# Reading an antibody interface on a bacterial Rieske protein

A threonine sits on a loop of the target, a bacterial Rieske domain-containing protein, with three hydrophobic antibody side chains gathered around it. The rest of the site offers several glutamates, an arginine and stretches of accessible backbone. What should an antibody Fv place against such a surface?

Target sequence: MSEYTKVASLSELSSGEMKMVTVDEEDILLANVGGTIHAVSDLCSHADASLSDGYIEEGEVECPLHGSRFNLATGEALNLPADEPLKVYEIKVEGDDILVRIT

Starting Fv: VH: QVQLVQSGAEVKKPGASVKVSCKASGYTPTSHRIHWVRQAPGQGLEWIGYINPKYGTTYYNQKFKNRVTMTRDTSTSTAYMELSRLRSEDTAVYYCARQDYIKSAGVPIFAIWGQGTTLTVSS VL: DIQMTQSPSSLSASVGDRVTITCKASQSITINGIIFLNWYQQKPGKAPKLLIYAASTLQSGVPSRFSGSGSGTDFTLTISPVQAEDFATYYCQQTVRAPYTFGAGTKLELK

The structures here are computed, and every change in binding is a prediction rather than a measurement. HC and LC mark the antibody's heavy and light chains, each numbered sequentially. Each variant makes one swap in the parent, the best design so far.

## HC T57->D

HC T57, in CDR-H2, rests against target N79. What happens when it becomes a negatively charged aspartate?

Result: Predicted affinity rises sharply, and this variant becomes the parent. The aspartate keeps the contact, while HC R33 replaces HC K54 as the positive charge near target R69. An acid probably helps by offsetting this cluster of positive charges.

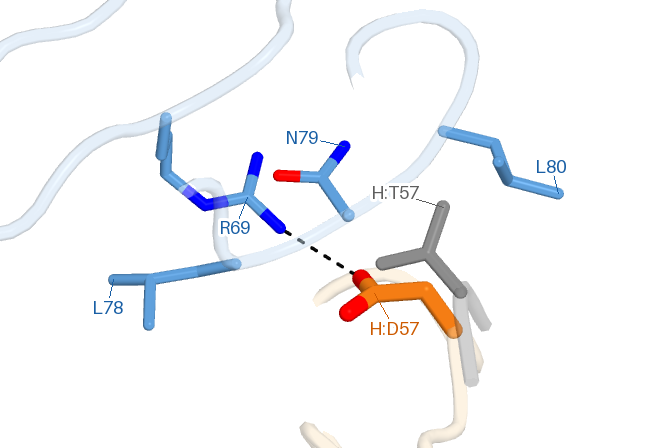
HC T57->D near target R69 and N79, with the old side chain gray, the new one orange and target residues blue. Only one of the repeated predictions is pictured each time, with dashes for its possible hydrogen bonds; the text counts only contacts that most of the models share.

## HC Y55->H

In the same loop, HC Y55 lies against target R69. How does a smaller ring fare?

Result: Predicted affinity is about the same, so the parent stays. Histidine also leans on the arginine, suggesting that tyrosine's full size is unnecessary.

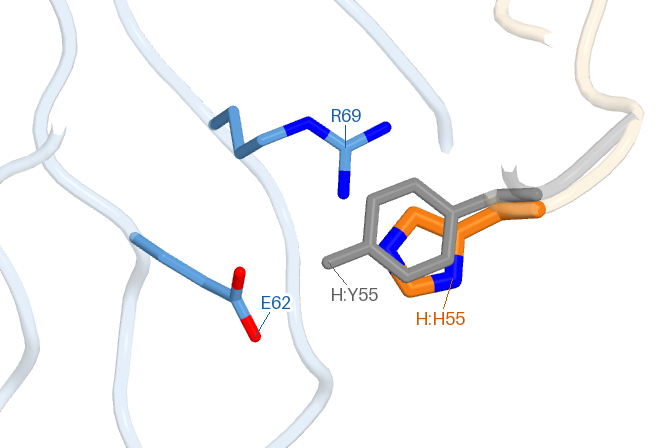
HC Y55->H beside target E62 and R69.

## HC S104->F

HC S104, in CDR-H3, makes a backbone hydrogen bond to target T36. What does a bulky phenylalanine do here?

Result: The predicted effect is neutral, and serine stays. Phenylalanine trades the bond for contact with target G34, while LC N32 and LC F36 lose their contacts with target E90 and A73, respectively. Gains and losses may cancel.

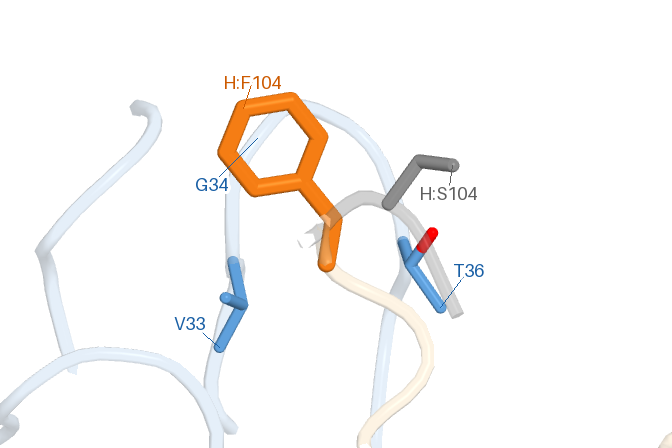
HC S104->F with target V33, G34 and T36.

## LC I31->L

LC I31, in CDR-L1, touches target T74, the threonine ringed by hydrophobic side chains. Does moving the branch in its side chain matter?

Result: Predicted affinity falls, and the swap is dropped. Leucine still touches target T74, so the contacts alone do not explain the loss. Isoleucine's shape may simply fit better.

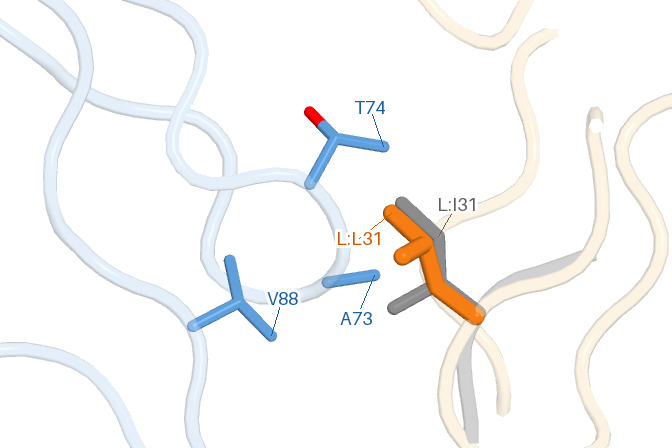
LC I31->L near target A73, T74 and V88.

## HC S104->T

What if HC S104, whose backbone bonds to target T36, gains just a methyl group?

Result: Predicted affinity holds steady, and the parent is unchanged. Threonine keeps the bond and reaches target G34, a contact that apparently adds little.

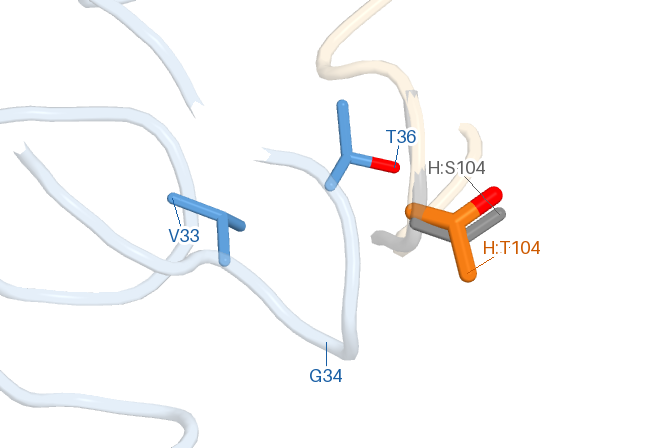
HC S104->T alongside target V33, G34 and T36.

## LC N32->H

LC N32, in CDR-L1, hydrogen-bonds to the backbone of target Y89 and I91 and nestles against target E90 and I91. How does histidine, also polar, compare?

Result: The swap is predicted to destabilize the complex greatly and is set aside. No reliable binding pose emerges. A ring probably cannot reproduce the hydrogen-bond geometry of asparagine's amide.

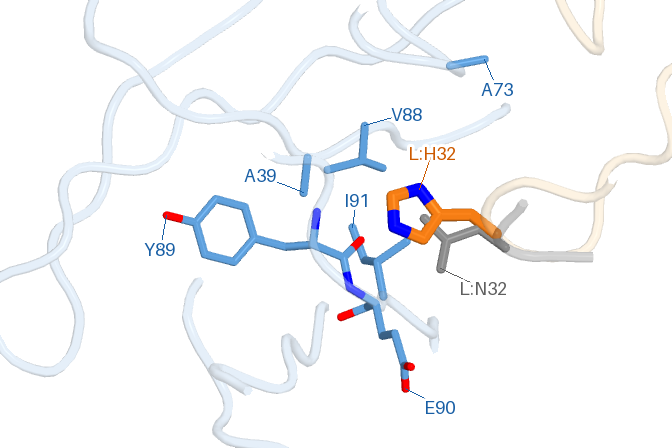
LC N32->H laid onto the parent's pose, near target Y89, E90 and I91.

## LC N32->L

Leucine is close to asparagine in shape but nonpolar. What follows when it replaces LC N32 against the backbone of target Y89 and I91?

Result: Predicted affinity decreases steeply, so asparagine stays. The variant cannot be placed on the target with confidence. Leucine's side chain makes no hydrogen bonds, which suggests that shape alone is insufficient.

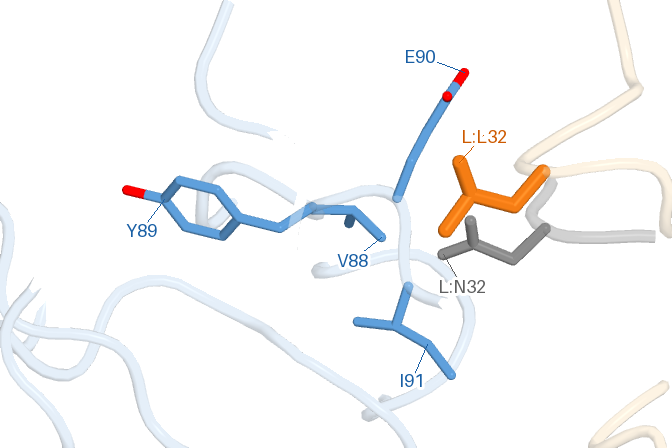
LC N32->L with target V88, Y89, E90 and I91.

## LC N32->W

Tryptophan offers a broad surface and a hydrogen-bond donor. How does it fare where LC N32 meets target Y89, E90 and I91?

Result: The predicted effect is strongly negative, and the parent stands. The pose is again uncertain. Loss of the amide's bonds is the likely cause, perhaps compounded by crowding.

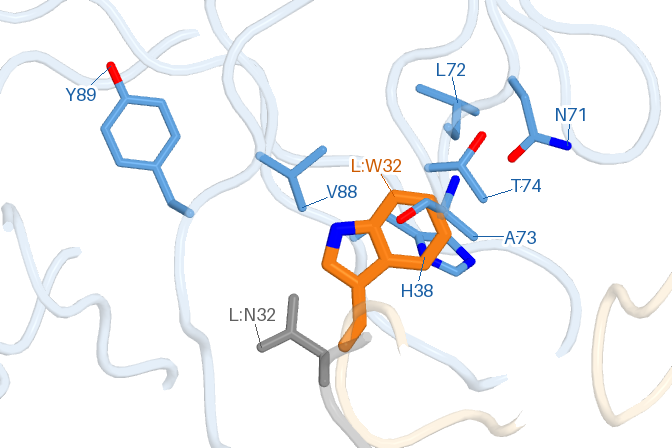
LC N32->W laid onto the parent's pose, near target A73, T74, V88 and Y89.

## HC K103->E

HC K103, in CDR-H3, only grazes target V33. What does reversing its charge do?

Result: Predicted affinity increases, and the swap joins HC T57->D in the parent. The glutamate has no consistent target contact, and LC N32 no longer touches target E90, so direct contacts do not explain the gain. A change in the loop's conformation or charge balance is possible.

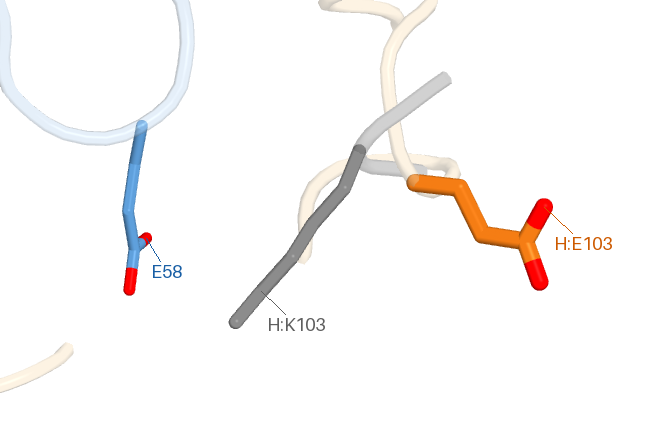
HC K103->E near target E58.

## HC Y50->N

HC Y50, in CDR-H2, hydrogen-bonds to the backbone of target L78. What happens with a shorter polar side chain?

Result: Predicted affinity falls sharply, and tyrosine is kept. Asparagine makes no lasting contact and the pose shifts. HC S104 parts from target G34, and HC G106 loses its backbone bond to target N71. Tyrosine's reach seems to help seat the heavy chain.

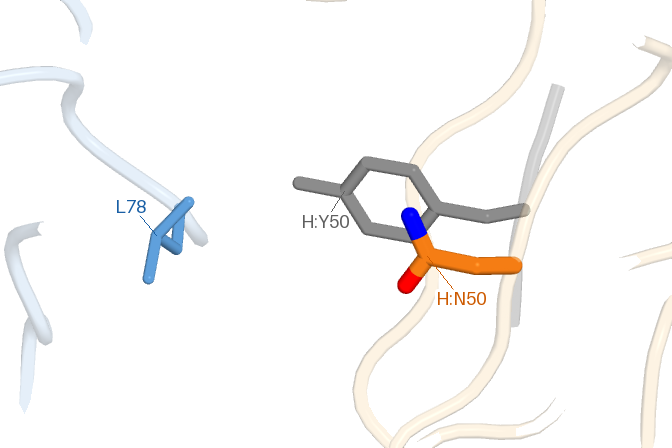
HC Y50->N beside target L78.

## LC V96->I

LC V96, in CDR-L3, sits against target T74. Does one more carbon make a difference?

Result: The predicted effect is negligible, so valine remains. Isoleucine touches the same threonine and apparently finds nothing more to hold.

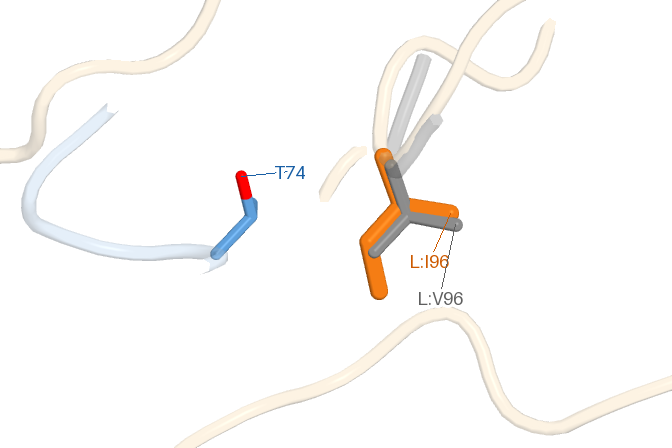
LC V96->I beside target T74.

## HC P108->Y

HC P108, in CDR-H3, has no regular contact with the target. What comes of putting a tyrosine there?

Result: The swap is predicted to stabilize the complex and is carried into the parent. Tyrosine hydrogen-bonds to target E60 and N71. HC Y101 gives up target E60 and meets target G59, while HC E103 settles against target V33 and G34 and HC S104 leaves that glycine. The new bonds probably drive the gain, though removing proline may also let the loop rearrange.

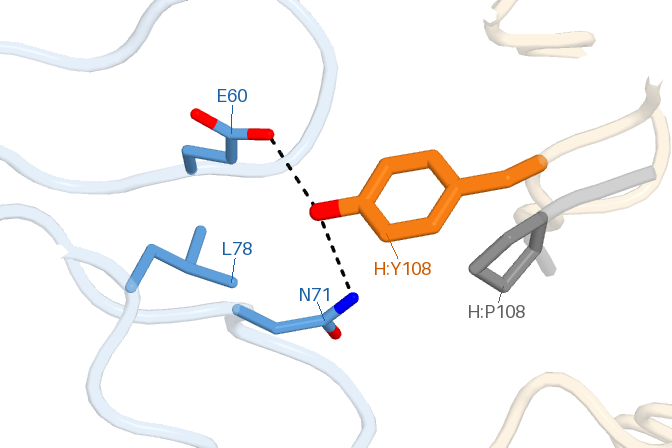
HC P108->Y with target E60, N71 and L78.

## LC I31->W

LC I31 presses against target T74. How does a much larger hydrophobic residue do?

Result: Predicted affinity decreases, and isoleucine stays. Tryptophan touches target V88 as well as T74, so wider contact does not ensure a better prediction. As with leucine, the fit may be poorer.

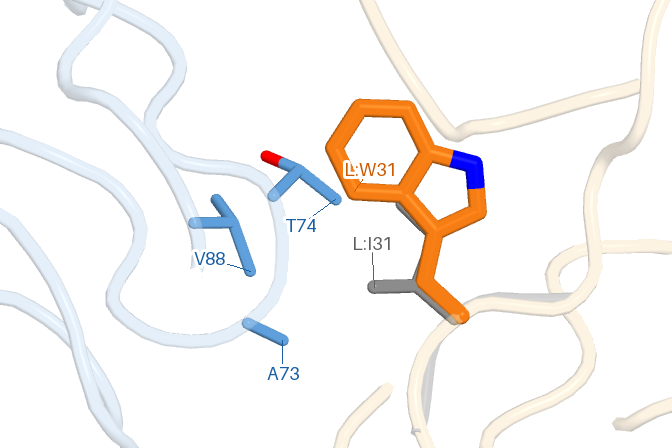
LC I31->W near target A73, T74 and V88.

## HC Y55->F

HC Y55 still lies against target R69. What is its hydroxyl worth?

Result: Predicted affinity is essentially unchanged, and the parent is retained. Phenylalanine has no persistent target contact, and the parent's salt bridge from HC D57 to target R69 disappears. Neither interaction seems essential, so the aspartate's benefit may not require direct pairing.

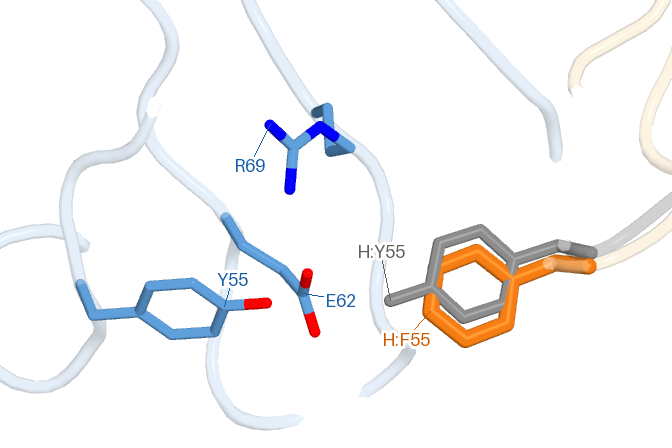
HC Y55->F near target E62, R69 and the target's own Y55.

## LC N32->Y

LC N32 retains its bonds to the backbone of target Y89 and I91. What does a ring tipped with a hydroxyl do in its place?

Result: The predicted effect is negative, though less so than for the other swaps here, and asparagine stays. Tyrosine lies along target V88, Y89 and E90 without those bonds, and LC V96 loses its backbone bond to target T74. Packing appears to repay only part of what the amide supplies.

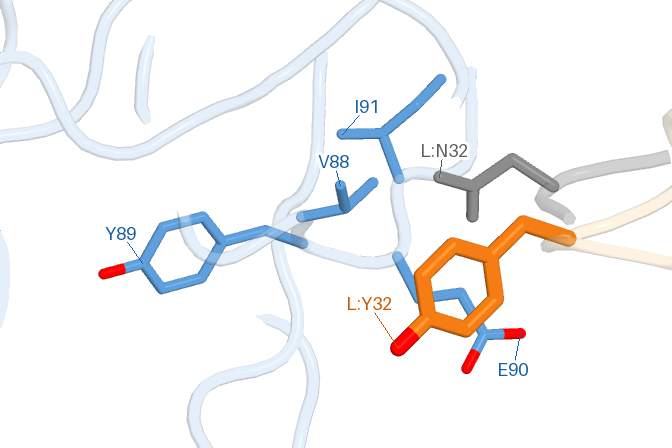
LC N32->Y with target V88, Y89, E90 and I91.

## HC Y101->I

HC Y101, in CDR-H3, now contacts target V33, E58 and G59. Does it matter whether this residue is aromatic?

Result: Predicted affinity stays level, and the swap is not kept. Isoleucine retains only target E58. HC E103 moves from target V33 and G34 to E58, HC S104 gains contact with target G34 and a backbone bond to target H38, and LC V96 loses its bond to target T74. These adjustments may balance out.

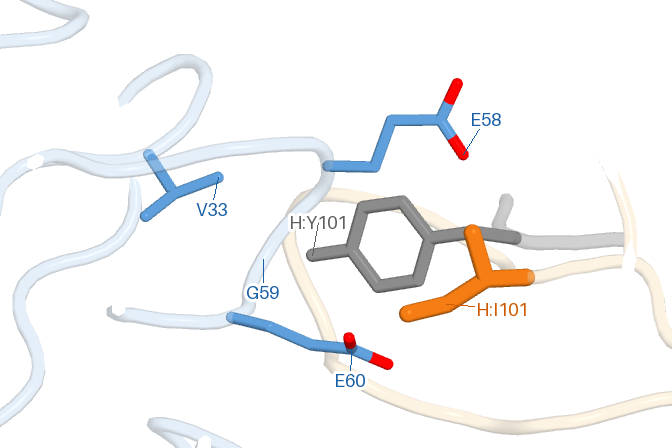
HC Y101->I among target V33, E58, G59 and E60.

## HC T57->D, HC K103->E and HC P108->Y together

The best design carries these three swaps. Its predicted affinity is far higher than that of the start, and its interface is modelled with confidence.

Final Fv: VH: QVQLVQSGAEVKKPGASVKVSCKASGYTPTSHRIHWVRQAPGQGLEWIGYINPKYGDTYYNQKFKNRVTMTRDTSTSTAYMELSRLRSEDTAVYYCARQDYIESAGVYIFAIWGQGTTLTVSS VL: DIQMTQSPSSLSASVGDRVTITCKASQSITINGIIFLNWYQQKPGKAPKLLIYAASTLQSGVPSRFSGSGSGTDFTLTISPVQAEDFATYYCQQTVRAPYTFGAGTKLELK

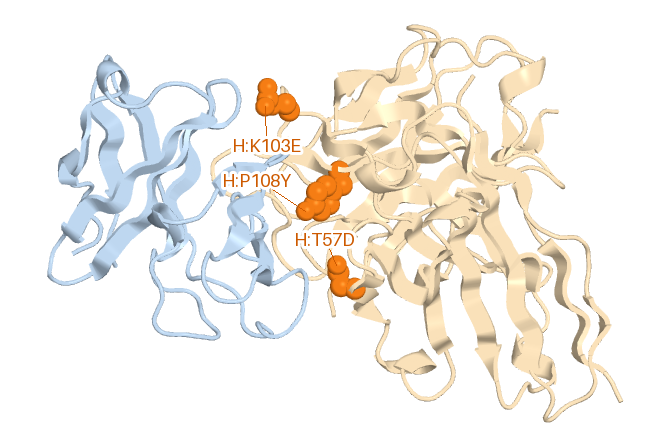
The whole final complex, with the target pale blue, the antibody pale orange and side chains that differ from the start as orange spheres.

So what does this target want from a binder? The predictions favor side chains that hydrogen-bond to its backbone: asparagine at LC 32 for target Y89 and I91, and tyrosine at HC 50 for target L78. They also favor aspartate at HC 57 near target R69, tyrosine at HC 108 reaching target E60 and N71, isoleucine at LC 31 against target T74 and, for less clear reasons, glutamate over lysine at HC 103.

The modelled interface also includes a salt bridge from HC R33 to target E60 and bonds from LC A98 and LC Y100 to target E76, though no variant tests them. HC 55, HC 101, HC 104 and LC 96 tolerate the swaps tried, without predicted gain. The predictions argue against replacing the amide at LC 32, shortening HC 50, or reshaping LC 31, even when the new side chain touches more of the target.